# A Minibinder Against a Caballeronia Sensor Kinase

The target is a PAS/PAC sensor hybrid histidine kinase from Caballeronia, or possibly one domain of it. Its site is a largely nonpolar patch on two helical stretches, bordered by loops and acidic side chains.

Target sequence: MVRVLVVDDEPAIADSLSIILKDAGYEVASAADGRSALAMATEWRPDIILSDLTMPRMGGEELLRRLKRTHALAHVPMIAMSALAPRAGLGFAGFLQKPFSILAMLKLIKKTAS

Starting binder, 87 residues: NNEPYKLILIDEDGVETEALVDKPLGPIKPTEDGKSYYIEVDGKRLEFKTKVNAQVFQIFHDYFYALGIKEDREYKVLNIKIIYKKV

A model of the two together, with the target as the first chain:
Amino acid sequence: MVRVLVVDDEPAIADSLSIILKDAGYEVASAADGRSALAMATEWRPDIILSDLTMPRMGGEELLRRLKRTHALAHVPMIAMSALAPRAGLGFAGFLQKPFSILAMLKLIKKTAS
Amino acid sequence: NNEPYKLILIDEDGVETEALVDKPLGPIKPTEDGKSYYIEVDGKRLEFKTKVNAQVFQIFHDYFYALGIKEDREYKVLNIKIIYKKV
Repeated sequence: MVRVLVVDDEPAIADSLSIILKDAGYEVASAADGRSALAMATEWRPDIILSDLTMPRMGGEELLRRLKRTHALAHVPMIAMSALAPRAGLGFAGFLQKPFSILAMLKLIKKTAS
Repeated sequence: NNEPYKLILIDEDGVETEALVDKPLGPIKPTEDGKSYYIEVDGKRLEFKTKVNAQVFQIFHDYFYALGIKEDREYKVLNIKIIYKKV
């Protein structure tokens, strides 16, 4: 079962996406910021990270940078959720521009996990 | 999936609204006074005190409208409850 880590500082959105992803057949964990996400990723070893870019304390761009510097996590693909495209060359595996359709999200996760 | 299903929303105040869903949702719009948000469904306004509550509803609806309801479902997130029933 593919493991998806959902990172969003709005608890209701993270919970809702988690419920949808579980219904779609994924194993899901969530974190409220980049620091918590990095800790969870280290412990739980997700197959994919779906992360908002704008979060307090540690945003999604810094999270990506930290993941890439961590040997066990450097190859975990990370999909960005943002109103604006992330800066070029950062190495996100994909990007969902807000507002995005849930089907587009599911298709991108499936593509990225395969 | 285009098969209709029954939606029951219990809002932040406990007020129940029932709608038949057979078309895609309209967009999230602010109310005329700017204090709340709404989504139109089945000729009715589903009103939410916060944009986050409207977004939560839209996430669930977008997913279930696309895939259809195979069995009754119930979700509670924040202070709203969303119930889907196969007709």

One stretch of the target presents A12, I13, D15, S16, L17, I19, I20 and D23, and the other I102, L103 and L106, with E10, P99 and S101 in nearby loops. The binder meets them with its helix, its fifth strand and the loop that follows.

All structures and effects described here come from computation, and none has been confirmed by experiment. Each step makes one or two substitutions in the incumbent, the best binder so far, and is judged against it.

## The strand and its adjoining loop

Step 1 substitutes Y to I at position 75, and predicted binding is essentially unchanged. The binder's tyrosine rests on target I19, which isoleucine only grazes, and binder I59 loses touch with target L17. Neither contact seems decisive here. The starting design remains the incumbent.

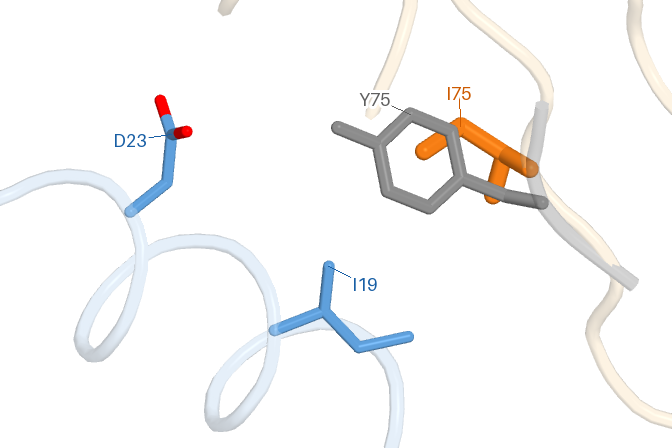
Y to I at position 75 near target I19 and D23, with the old side chain gray, the new one orange and target residues blue. Here and below, any dashes link polar atoms that lie close in one sampled model; the description keeps to bonds found in a majority of the models.

With L to G at position 78, step 2 gives a better predicted binder and a new incumbent. The leucine lies against target A12, while glycine hardly reaches it, and binder V52 gains contact with target I13. Removing bulk from this loop, or making it more flexible, may let the helix settle more favorably.

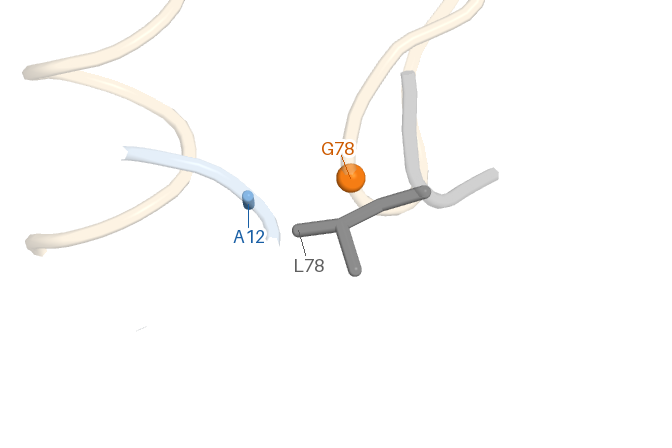
L to G at position 78 beside target A12.

## The helix face and its supporting strands

Step 3 combines F to L at position 60 with R to D at position 73, and predicted binding is sharply reduced. Leucine still meets target S16, I19 and I20, but the salt bridge from position 73 to target D23 disappears. Binder D62, A66 and Y75 also lose their packing, although F64 reaches target I19. An acid is a poor partner for D23, but the smaller residue at 60 could share the blame.

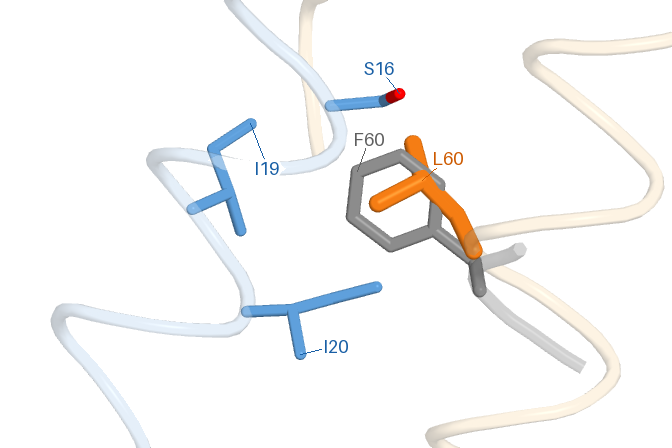
F to L at position 60 against target S16, I19 and I20.

In step 4, I to V at position 59 and F to M at position 60 yield a much poorer predicted binder. Binder I59 spans target I13, S16, L17 and I102, whereas valine keeps only I102. Methionine retains the partners of the phenylalanine. The shorter side chain at 59 probably leaves the space between the target helices underfilled, though its effect is not isolated.

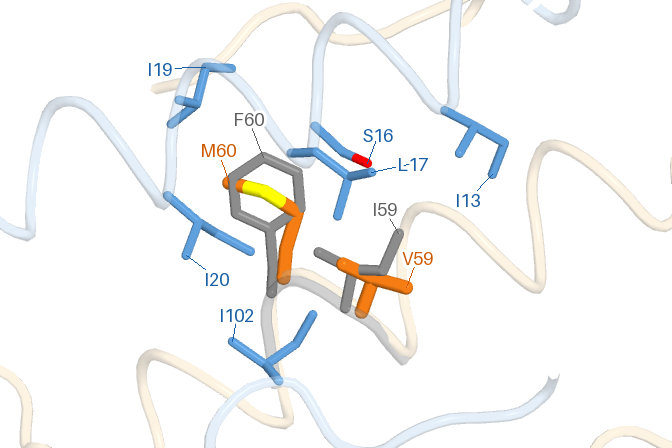
I to V at position 59 and F to M at position 60, with target I13, S16, L17, I19, I20 and I102.

Step 5 pairs I to L at position 39 with Y to I at position 65, which is predicted to strengthen binding, and both are carried forward. Neither position holds a steady contact with the target before or after. Binder Y63 even loses target L106, and binder A66 loses its packing on target L103, so the contacts do not explain the gain.

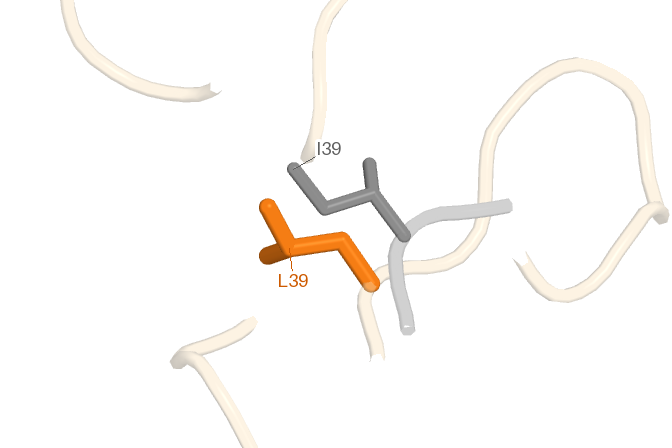
I to L at position 39, with no target residue near enough to draw.

V to L at position 56 and Y to L at position 63, in step 6, are predicted to weaken binding greatly. In the incumbent, V56 sits on target A12, while Y63 lies across target I20, D23 and I102 and hydrogen bonds to D23. The variant cannot be placed reliably on the target, so its contacts are unknown. Crowding at 56 and loss of the hydroxyl at 63 are both possible causes.

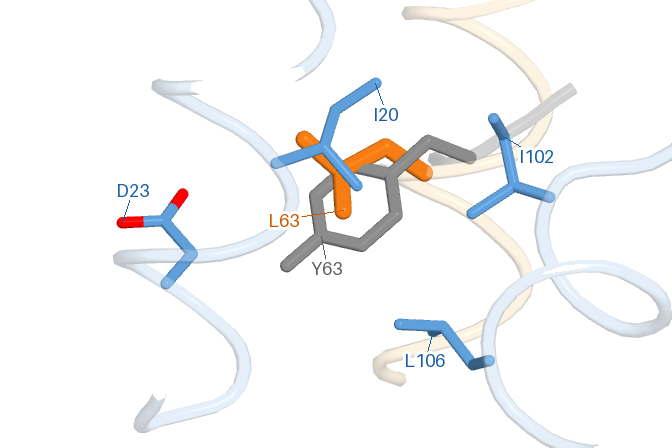
Y to L at position 63, with target I20, D23, I102 and L106.

Step 7 brings R to L at position 73 and V to I at position 77, and the result is a far poorer predicted binder. Leucine cannot form the salt bridge to target D23, and isoleucine does not keep valine's contact with target A12. Binder Y75 also leaves target I19. Although binder Q55 gains target I13, the strand appears to lose its hold.

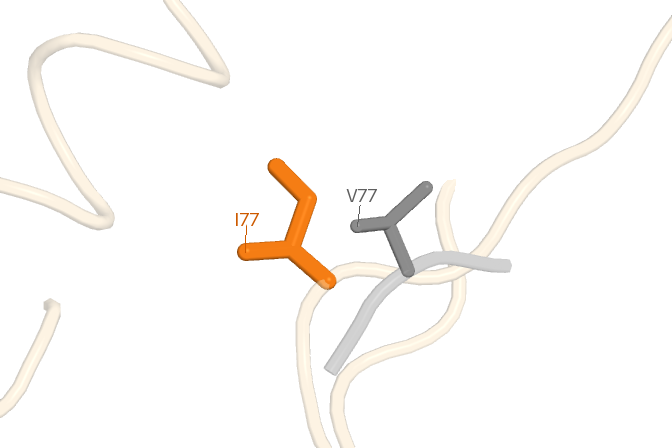
V to I at position 77, with the old binder laid onto the new pose and no target residue near enough to draw.

Predicted binding drops steeply in step 8, with F to I at position 60 and D to M at position 62. Isoleucine keeps target S16 but misses I19 and I20. Binder D62 packs on target I102 and hydrogen bonds to its backbone, while methionine makes no lasting contact. A carboxylate suits the exposed backbone amides at the start of a helix, which may be why a nonpolar replacement serves poorly.

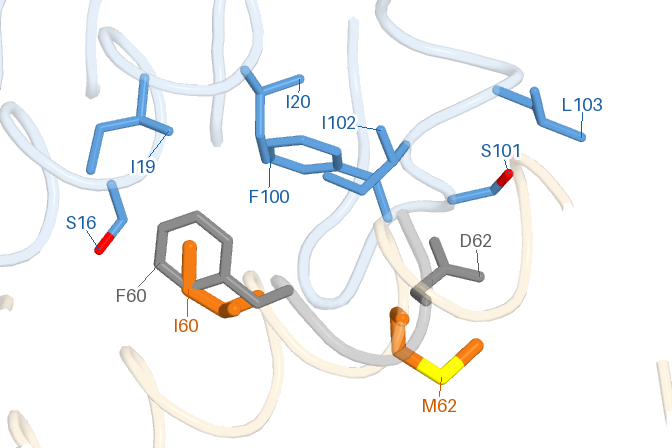
F to I at position 60 and D to M at position 62, with target S16, I19, I20 and F100 through L103.

## The helix ends and the loops

Step 9 introduces V to T at position 52 and D to P at position 72, leaving predicted binding about level. Threonine, similar in shape to valine, keeps the contact with target E10, and position 72 stays off the interface. Binder Q55 and Y63 pick up target I13 and L106, respectively, to no clear benefit. The incumbent stands.

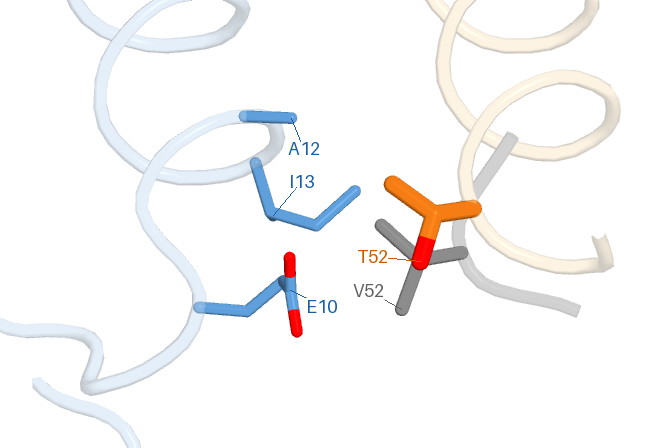
V to T at position 52, with target E10, A12 and I13.

In step 10, with P to E at position 24 and A to S at position 66, predicted binding is improved, and the variant becomes the incumbent. Binder position 24 has no steady target contact, and serine, like alanine, only brushes target L103. Elsewhere, binder Q55 gains target I13 and binder Y75 forms a hydrogen bond to target D23. Binder Y63 stops packing on D23 but keeps its own hydrogen bond. The benefit may be indirect, and it cannot be assigned to either substitution.

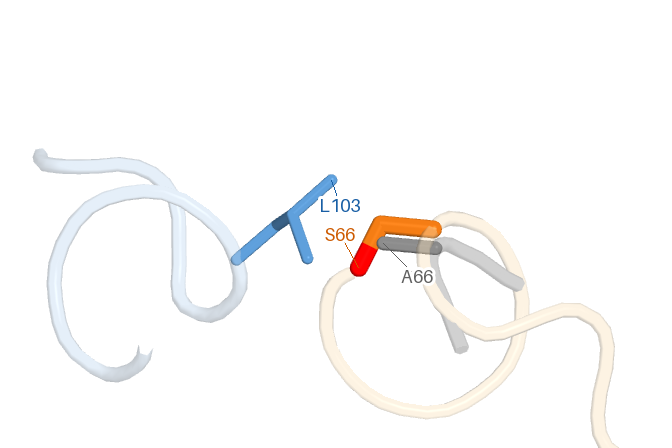
A to S at position 66 beside target L103.

## Along the helix and its rim

Q to Y at position 58 and Y to L at position 63 make step 11 a poorer predicted binder. The new tyrosine packs on target P99, which glutamine scarcely touches. Leucine keeps target I20 and I102 but cannot hydrogen bond to D23, a loss the added packing may fail to repay. Since L63 permits a bound pose here, it is unlikely to account alone for step 6.

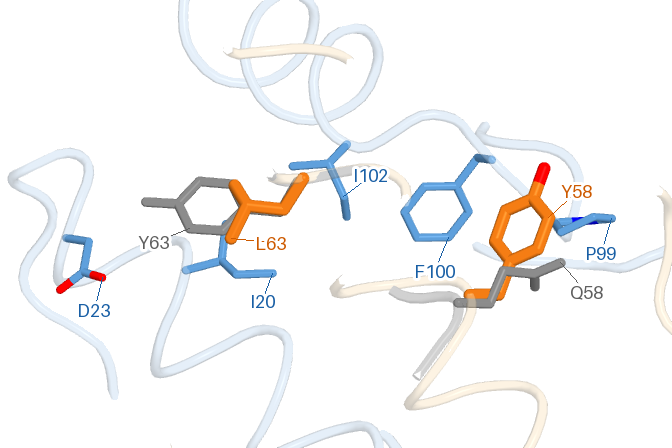
Q to Y at position 58 and Y to L at position 63, with target I20, D23, P99, F100 and I102.

Step 12, D to Y at position 62 with V to T at position 77, is predicted to weaken binding severely. Tyrosine loses both the packing and the backbone hydrogen bond at target I102. Threonine trades target A12 for a hydrogen bond to D15, and binder Q55, L67 and Y75 lose nonpolar contacts. As in step 8, replacing D62 accompanies a large loss, though again not in isolation.

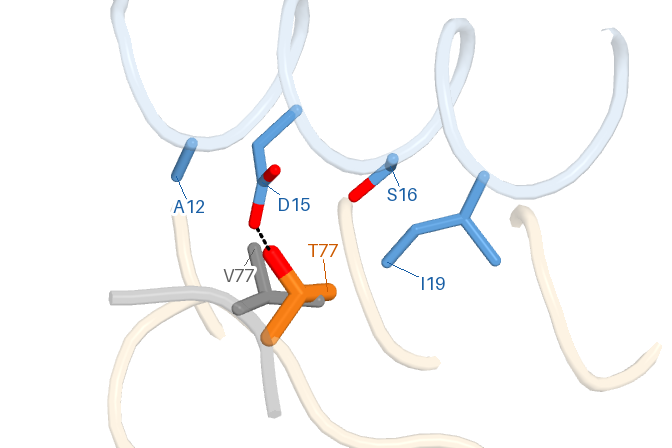
V to T at position 77, with target A12, D15, S16 and I19.

For step 13, Y to M at position 63 and S to L at position 66, predicted binding is greatly reduced. Methionine holds target I20 but gives up I102 and the hydrogen bond to D23. Leucine at 66 still only skims target L103. Binder Q55 and I59 lose target I13, and binder F60 loses I20, suggesting that the whole helix sits less snugly.

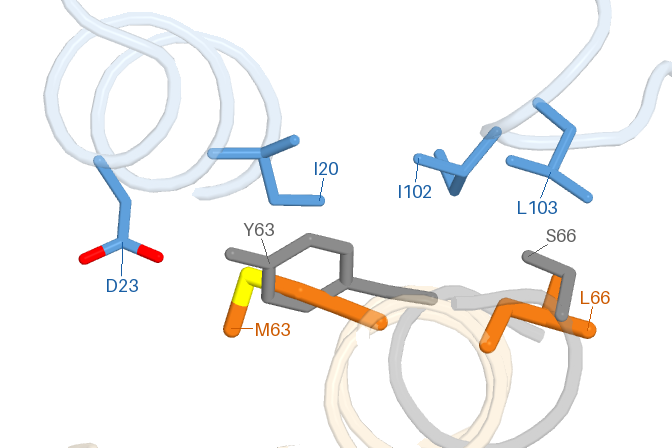
Y to M at position 63 and S to L at position 66, with target I20, D23, I102 and L103.

Step 14 makes Q to I at position 55 and F to Y at position 60, producing a much poorer predicted binder. Isoleucine keeps glutamine's contact with target I13, but tyrosine retains only S16, losing I19 and I20. The salt bridge from binder R73 and some packing by binder I59 and L67 also vanish. The added hydroxyl may fit badly in this mostly nonpolar patch.

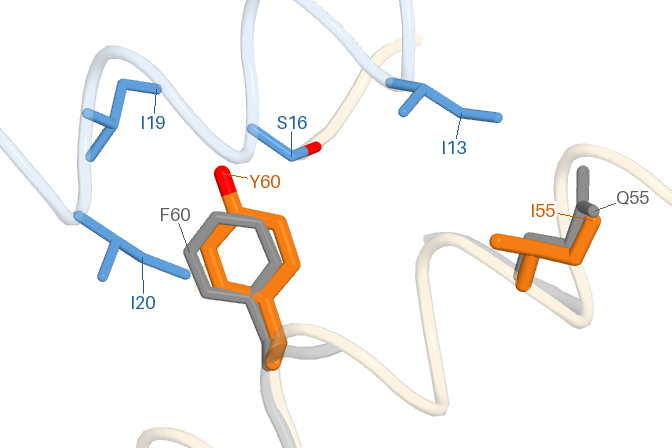
Q to I at position 55 and F to Y at position 60, with target I13, S16, I19 and I20.

V to T at position 56 and Q to N at position 58 reduce predicted binding in step 15. Valine rests on target A12, whereas threonine only skirts A12, I13 and S16. The shorter asparagine loses the faint contact with target P99, and binder Y75 no longer hydrogen bonds to target D23. A polar group at 56 may loosen the packing despite its similar size.

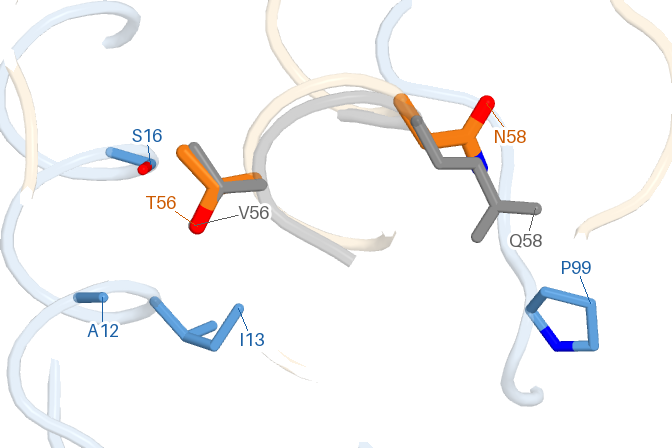
V to T at position 56 and Q to N at position 58, with target A12, I13, S16 and P99.

Step 16 substitutes L to D at position 67 and is predicted to weaken binding. The binder's leucine packs against target L103 and L106, and aspartate holds neither. With no other substitution present, the likely explanation is that a short, charged side chain cannot cover these nonpolar residues.

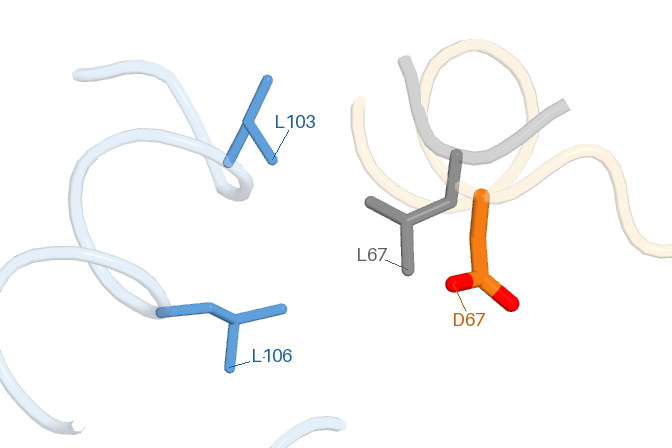
L to D at position 67, with target L103 and L106.

With V to A at position 56, step 17 is a far poorer predicted binder. Alanine keeps target A12, adds I13 and makes a backbone hydrogen bond to S16. Other contacts shift too, with binder Q55 and I59 losing target I13 and binder F60 losing I20. Valine may act as a spacer that seats the helix, a role for which alanine is too small, threonine too polar and leucine perhaps too large.

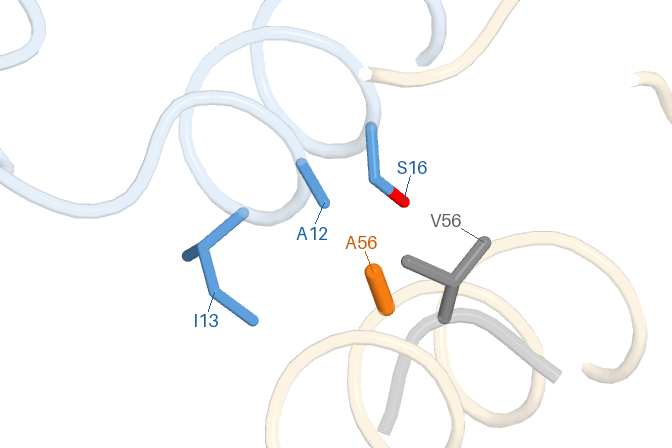
V to A at position 56, with target A12, I13 and S16.

## The assembled interface

The best design is the incumbent from step 10: NNEPYKLILIDEDGVETEALVDKELGPIKPTEDGKSYYLEVDGKRLEFKTKVNAQVFQIFHDYFISLGIKEDREYKVGNIKIIYKKV

It carries P to E at position 24, I to L at position 39, Y to I at position 65, A to S at position 66 and L to G at position 78. It is a far better predicted binder than the start, with a confidently modelled interface, although none of the new side chains makes firm contact with the target.

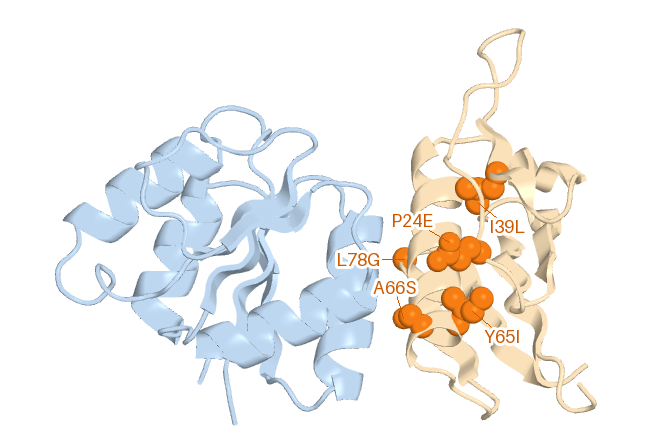
The final complex, with the target pale blue, the binder pale orange and side chains that differ from the start as orange spheres.

## What the target wants

The predictions favor a binder helix with closely fitted nonpolar side chains: V56 on target A12, I59 bridging I13 and I102, F60 over S16, I19 and I20, and L67 on L103 and L106. They also favor well-placed polar groups, with binder D62 at the backbone of target I102, and binder Y63 and R73 engaging target D23. Binder V77 adds a small nonpolar contact with target A12. The evidence is most direct at positions 56 and 67, since the others are changed only in pairs.

Binder positions 52 and 75 appear more tolerant, at least of the residues and backgrounds tried, and glycine is preferred to leucine at 78. The predictions argue against shrinking the side chain at 56 or 59, replacing F60 even with similar residues, putting an acid at 67, or removing the polar groups at 62, 63 and 73. New contacts at the rim do not appear to compensate for disturbing this core.